The starting design was a helical minibinder of 94 residues, modelled against a DUF3850 domain-containing protein, possibly a single domain of it.

Target sequence: MEHFLKIQPQYFEEVRNGNKSFEIRKNDRDFKVGDTLYLQEYNPLAQEYTGEVVKREITYITNYAQQENYIVMAIV

Starting design: DLLEEMKEFANFVSEFIEKLEKEKDAAKLLYEFIKEAKEAAKNNAVLQIFVTAIVKVSALKIIRSGKITKKAVRKFLKNMLFTFEDFIEDLENQ

Structure prediction before any mutation:
């Protein structure tokens, strides 16, 4: 399954260069290991997308079946 | 308050990054970090889950590689810091 997520420019750069390999997000959709993340660079001050996107795969999720409000995902 | 606890933990990680720059023994620092991070998280179940997961996925890989270098430990600590800072900003913008 594919998920489209906003990410601010300073963290987008760190994901793109491989220095940030985790995402902590609200558990507000059905994230599963093997799903694709499209991380879309978004400038909150300008309230617009920059047009840059990075594609990652979820390789690990905390136990989301525990009804946690938040999860951590490992991404590659 | 989840936001304040995440901020305190991010500051803790940032302090360890500075400590790493002065430490010659990267393995000593990594093991010290793992111990102290678990202690720092003990009173917050959500933080415990995050810290445990990130240590399991990335810090243990460094240990099992047999090559605990300063570069690898720095990358691990920065990865953790960026992850928590990104999450903190999400919480602030709710």
């Amino acid at each position: 399954m594919e998920h489209f997520l906003k990410i601010q420019p300073q963290y987008f750069e760190e994901v793109r260069n491989g220095n940030k390999s985790f995402e902590i997000r609200k558990n507000d959709r059905d994230f599963k290991v093997g799903d694709t993340l499209y991380l879309q660079e978004y400038n909150p001050l300008a309230q617009e997308y920059t047009g840059e996107v990075v594609k990652r795969e979820i390789t690990y999720i905390t136990n989301y079946a525990q009804q946690e409000n938040y999860i951590v995902m490992a991404i590659v | 308050d989840l936001l304040e606890e995440m901020k305190e933990f991010a500051n803790f990680v940032s302090e360890f990054i500075e400590k790493l720059e002065k430490e010659k023994d990267a393995a000593k620092l990594l093991y010290e970090f793992i111990k102290e991070a678990k202690e720092a998280a003990k009173n917050n179940a959500v933080l415990q889950i995050f810290v445990t997961a990130i240590v399991k996925v990335s810090a243990l890989k460094i240990i099992r590689s047999g090559k605990i270098t300063k570069k690898a430990v720095r990358k691990f600590l920065k990865n953790m810091l960026f992850t928590f800072e990104d999450f903190i900003e999400d919480l602030e913008n709710q």

The binder met the target mainly through two helices. Helix 3 lay across the target's strand residues Phe22, Ile24, Tyr60, Tyr70 and Val72. Helix 4 shared part of that surface and reached the target's Asn19 to Ser21 loop and helical Tyr11. All structures and effects on binding came from computation, not experiment.

Each candidate carried edits to the binder and was compared with the reference, the best design up to that point.

## Candidate 1: positions 52 and 89

Carrying threonine 52 to glutamate and glutamate 89 to aspartate, the design was predicted to bind more strongly than the start, and became the reference. The shorter Asp89 kept a hydrogen bond to target Tyr11 but gave up those to Gln8 and Gln10, while position 52 had no stable partner before or after. Binder Lys56 now met target Tyr60, and the backbone of binder Glu85 bonded to target Tyr11. Slightly different seating may explain the gain, though neither edit was isolated.

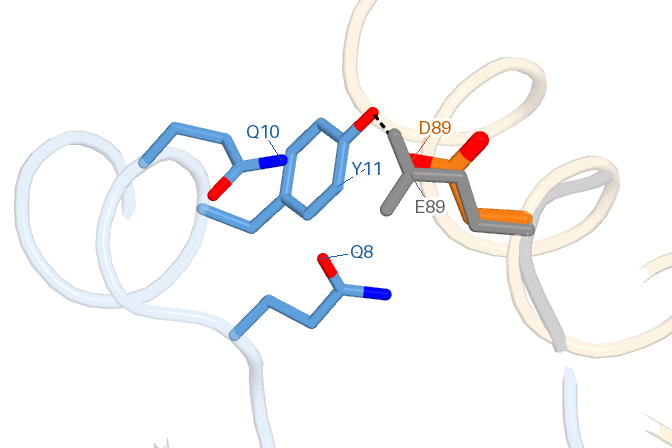
Glutamate 89 to aspartate, with the old side chain gray, the new one orange, and target Gln8, Gln10 and Tyr11 blue. Here and below, any dashes link polar atoms that lie close in one sampled model; a bond that most other predictions lack is treated as absent in the text.

## Candidate 2: position 54

With isoleucine 54 to phenylalanine, the predicted hold on the target was essentially unchanged, and the reference stood. Both hydrophobic side chains rested against target Phe22, and the ring found no additional partner.

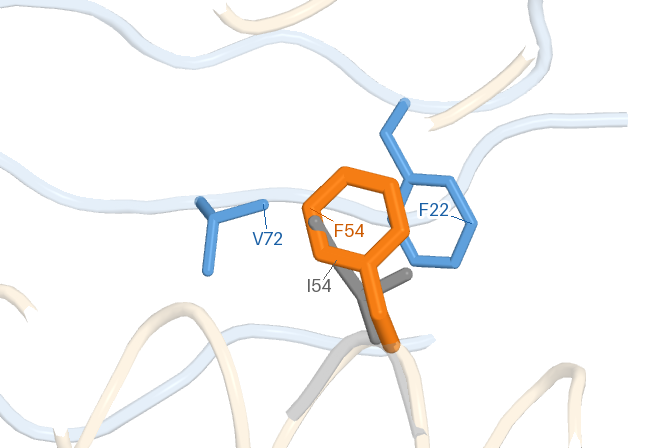
Isoleucine 54 to phenylalanine, beside target Phe22 and Val72.

## Candidate 3: position 85

Introducing glutamate 85 to glutamine left computed binding intact, and the edit was not kept. The hydrogen bond to target Tyr11 came from the backbone, which probably made the side chain's charge dispensable.

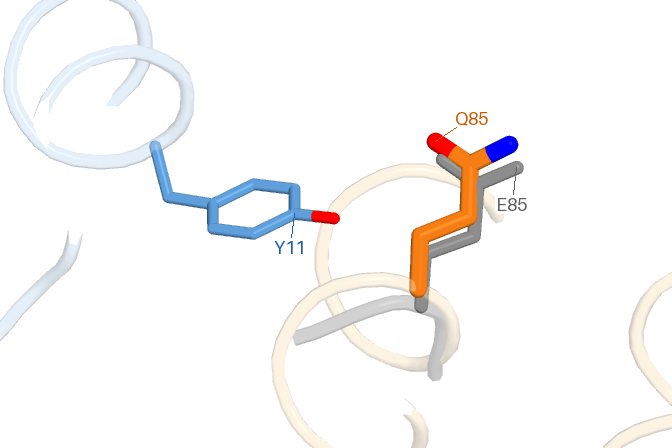
Glutamate 85 to glutamine, beside target Tyr11.

## Candidate 4: positions 50 and 90

Carrying phenylalanine 50 to lysine and aspartate 90 to tyrosine, the candidate was predicted to be a far weaker binder, and could not be placed reliably. Phe50 had covered target Ile24 and Val72, whereas Asp90 had only grazed target Ile24 and Arg25. Burying a charge on that hydrophobic patch was a plausible cost, but the bulky tyrosine may also have contributed.

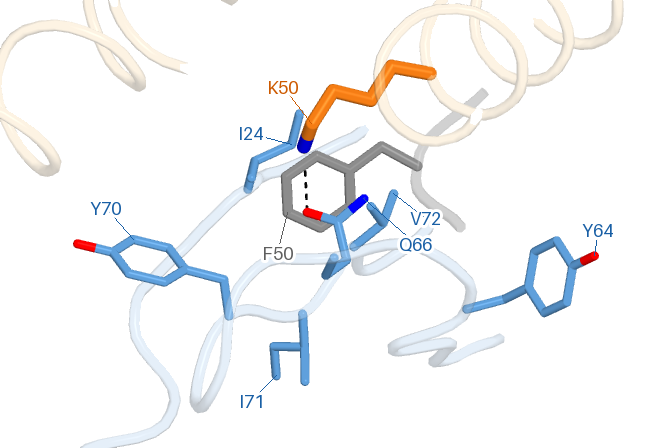
Phenylalanine 50 to lysine, with target Ile24, Tyr70 and Val72.

## Candidate 5: positions 86 and 90

With aspartate 86 to serine and aspartate 90 to tryptophan, the modelled hold loosened sharply. Ser86 still touched target Tyr11 and Lys20 but lost the salt bridge to the lysine. Trp90 lay against target Arg25 and Lys26, a charged surface that may poorly repay a large ring. Either edit could have been responsible.

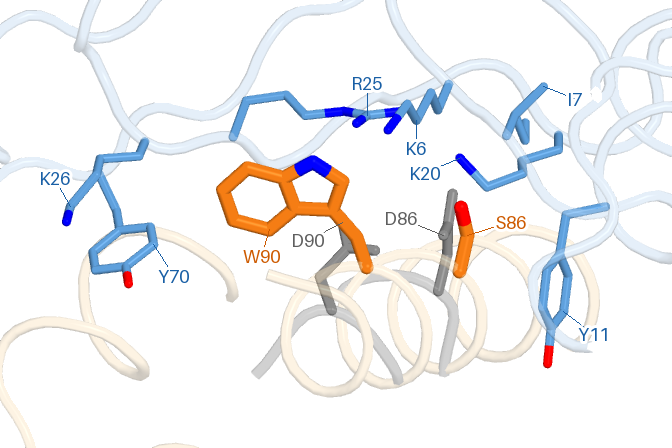
Aspartate 86 to serine and aspartate 90 to tryptophan, with target Tyr11, Lys20, Arg25 and Lys26.

## Candidate 6: positions 58 and 82

Introducing serine 58 to valine and phenylalanine 82 to lysine greatly lowered predicted binding and left no trustworthy arrangement of the complex. Ser58 had adjoined target Phe22, and Phe82 had lain over target Glu14, Asn19 and Lys20. Losing that broad ring or crowding the target's Phe22 with a branched side chain might have unseated the binder.

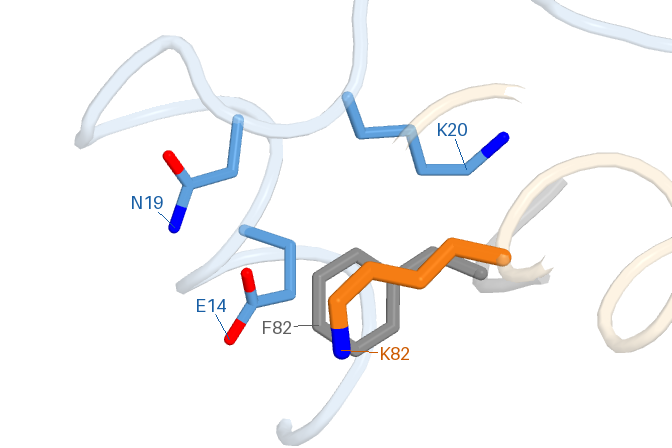
Phenylalanine 82 to lysine, with target Glu14, Asn19 and Lys20.

## Candidate 7: position 46

Carrying valine 46 to isoleucine, the design was expected to bind much like the reference, which stayed. Both residues merely brushed target Glu68, so the extra carbon apparently had little to bury.

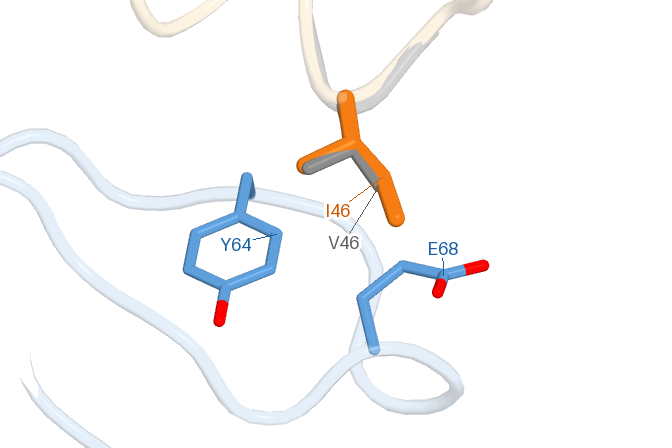
Valine 46 to isoleucine, near target Tyr64 and Glu68.

## Candidate 8: position 49

With isoleucine 49 to valine, the computed hold stayed about level, and the edit was dropped. Valine kept the contact with target Thr62 but no longer reached Tyr64, suggesting that this extra reach was worth little.

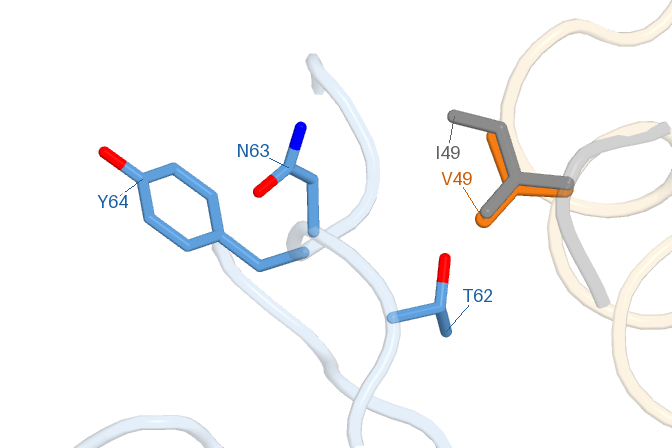
Isoleucine 49 to valine, beside target Thr62, Asn63 and Tyr64.

## Candidate 9: position 79

Introducing asparagine 79 to leucine lowered predicted binding steeply. Asn79 had hydrogen-bonded to both the backbone and side chain of target Ser21. Leucine, similar in size, still fitted against target Lys20, Ser21 and Phe22 but could not make those bonds, which probably accounted for the loss.

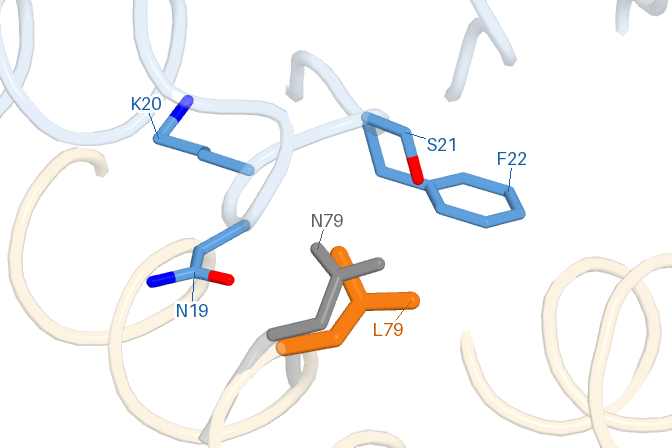
Asparagine 79 to leucine, against target Asn19, Lys20, Ser21 and Phe22.

## Candidate 10: positions 58, 75 and 86

Carrying serine 58 to methionine, lysine 75 to arginine and aspartate 86 to glutamate, the candidate was modelled as a weaker binder. Met58 stayed on target Phe22, Arg75 bonded to the backbone of target Gly18, and Glu86 formed salt bridges with target Arg25 as well as Lys20. However, binder Leu2 and Phe84 parted from target Tyr70 and Ile24, respectively. The larger side chains may have bought polar contacts at the expense of hydrophobic fit.

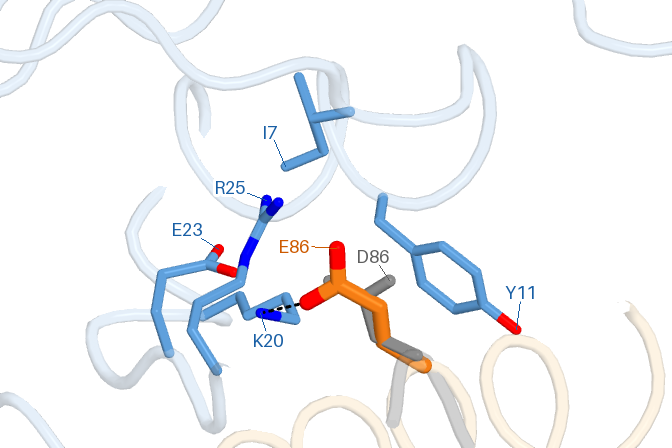
Aspartate 86 to glutamate, with target Ile7, Tyr11, Lys20, Glu23 and Arg25.

## Candidate 11: position 86

With aspartate 86 to asparagine, the predicted hold was about the same, and the reference remained. A hydrogen bond replaced the salt bridge to target Lys20, and the neutral amide removed a like charge near target Glu23. These effects may have cancelled.

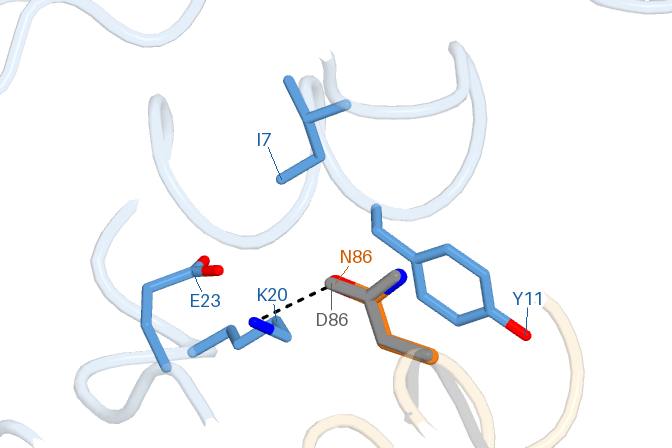
Aspartate 86 to asparagine, with target Ile7, Tyr11, Lys20 and Glu23.

## Candidate 12: positions 83, 86 and 89

Introducing threonine 83 to lysine, aspartate 86 to leucine and aspartate 89 to glutamate cut computed binding severely, leaving the binder's placement uncertain. Thr83 had sat on target Phe22 and Ile24, where a long, charged residue would probably fit badly. Leu86 could offer target Lys20 no polar partner, while Glu89 restored the starting residue near target Tyr11. Their shares of the loss could not be separated.

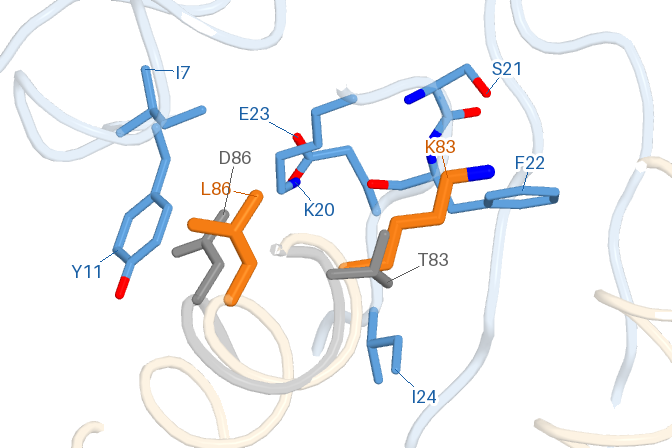
Aspartate 86 to leucine and threonine 83 to lysine, laid onto the reference's pose, with target Tyr11, Lys20, Phe22 and Ile24.

## Candidate 13: positions 50 and 94

Carrying phenylalanine 50 to isoleucine and glutamine 94 to tyrosine, the design was predicted to bind about as well as the reference, and did not replace it. Ile50 still covered target Ile24 and Val72, suggesting that no ring was required, although binder Phe84 lost touch with target Ile24. Gln94 had skimmed target Lys26 and Tyr70, and Tyr94 found no lasting partner.

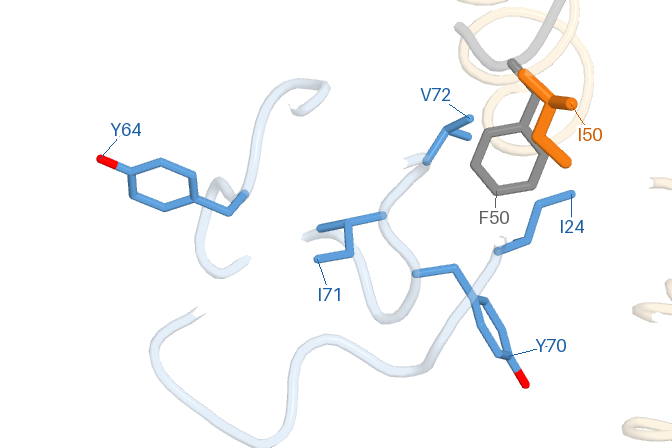
Phenylalanine 50 to isoleucine, with target Ile24, Tyr70 and Val72.

## Candidate 14: positions 49, 50 and 57

With isoleucine 49 to glutamine, phenylalanine 50 to threonine and valine 57 to isoleucine, the modelled hold tightened, and this design became the reference. Gln49 added a hydrogen bond to target Thr62, Thr50 still met target Ile24 and Val72, and Ile57 stayed on target Phe22 and Tyr60. Position 57 lost target Ala74, and binder Leu91 lost target Tyr70. An amide may suit the target's polar loop better than a hydrocarbon, but the gain belonged to the edits together.

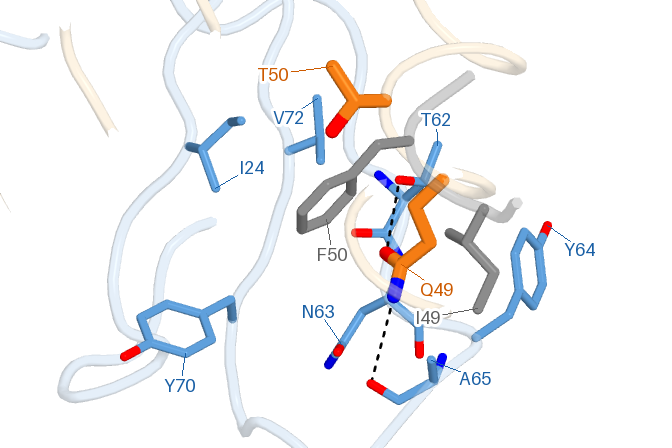
Isoleucine 49 to glutamine and phenylalanine 50 to threonine, with target Ile24, Thr62 and Val72.

## Candidate 15: position 82

Introducing phenylalanine 82 to histidine lowered expected binding by a wide margin. Histidine retained target Glu14 and Lys20 but lost Asn19. The smaller, more polar ring probably covered the carbon portions of these side chains less well.

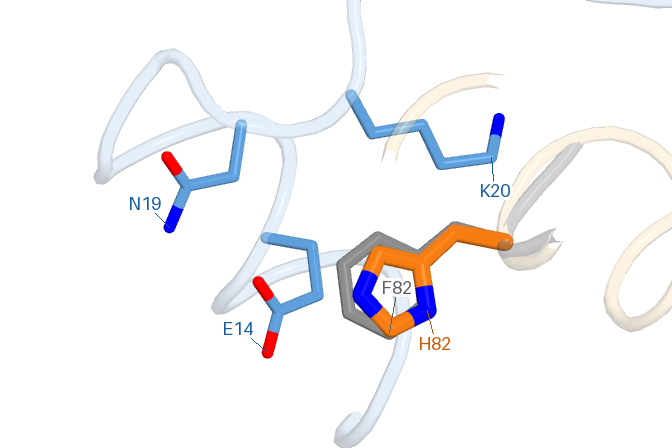
Phenylalanine 82 to histidine, against target Glu14, Asn19 and Lys20.

## Candidate 16: positions 56 and 75

Carrying lysine 56 to glycine and lysine 75 to arginine, the candidate was computed to bind much as the reference did, and neither edit was kept. Gly56 gave up the contact with target Tyr60, while Arg75 turned a glancing approach into a hydrogen bond with the backbone of target Gly18. The changes either offset each other or mattered little.

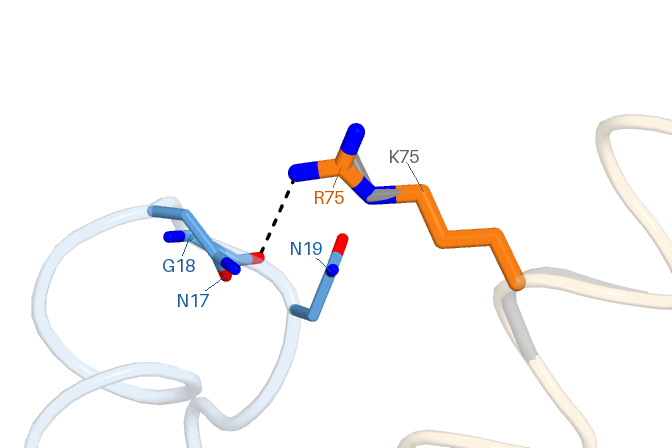
Lysine 75 to arginine, near target Asn17, Gly18 and Asn19.

## Candidate 17: position 54

With isoleucine 54 to phenylalanine, the predicted hold tightened, making this design the reference. Position 54 still faced target Phe22, and the contact changes lay elsewhere on helix 3. Binder Gln49 exchanged its hydrogen bond to target Thr62 for one to the Val72 backbone and reached target Ala65. Binder Ala45 met target Glu68, while binder Thr50 left target Ile24. The same edit had been neutral in candidate 2, so the intervening edits, perhaps the smaller residue one turn away at 50, may have let the helix settle around the ring.

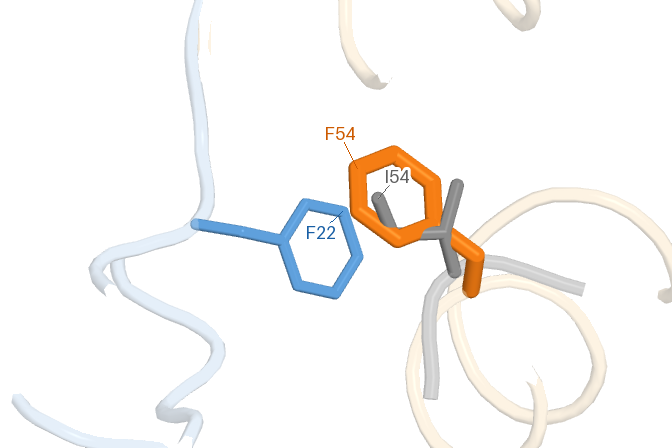
Isoleucine 54 to phenylalanine, against target Phe22.

## The best design and what the target favors

Candidate 17 ranked highest and was predicted to bind far better than the start, with a confidently modelled interface. It carried forward Gln49, Thr50, Glu52, Phe54, Ile57 and Asp89. In its final model, Glu52 hydrogen-bonded to target Tyr60 and Tyr64.

Final design: DLLEEMKEFANFVSEFIEKLEKEKDAAKLLYEFIKEAKEAAKNNAVLQQTVEAFVKISALKIIRSGKITKKAVRKFLKNMLFTFEDFIDDLENQ

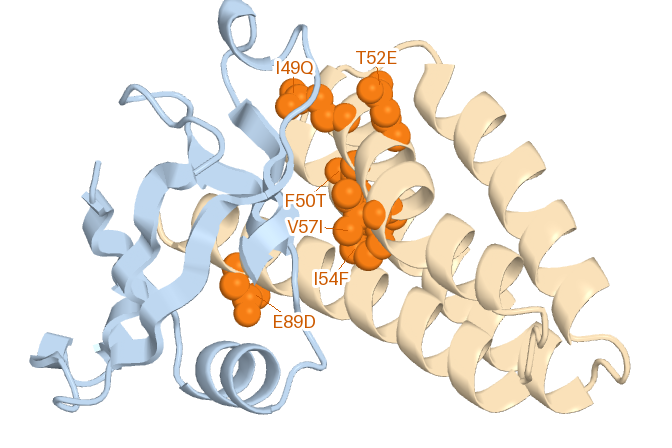
The final complex, with the target pale blue, the binder pale orange and side chains that differ from the start as orange spheres.

On binder helix 4, the predictions most clearly favored asparagine at 79, bonding to target Ser21, and phenylalanine at 82, covering target Glu14, Asn19 and Lys20. Position 86 accepted aspartate or asparagine as a partner for target Lys20, and the best design kept a short acid at 89 beside target Tyr11.

On helix 3, they favored hydrophobic residues at 54 and 57 around target Phe22, with phenylalanine at 54 helping once glutamine at 49, threonine at 50 and isoleucine at 57 were present. Conservative edits at 46 and 85 made little difference.

The predictions argued directly against leucine at 79 and histidine at 82. Less certainly, since these came only in combinations, they disfavored lysine at 50, 82 or 83, larger residues at 58, aromatics at 90, and serine, leucine or glutamate at 86.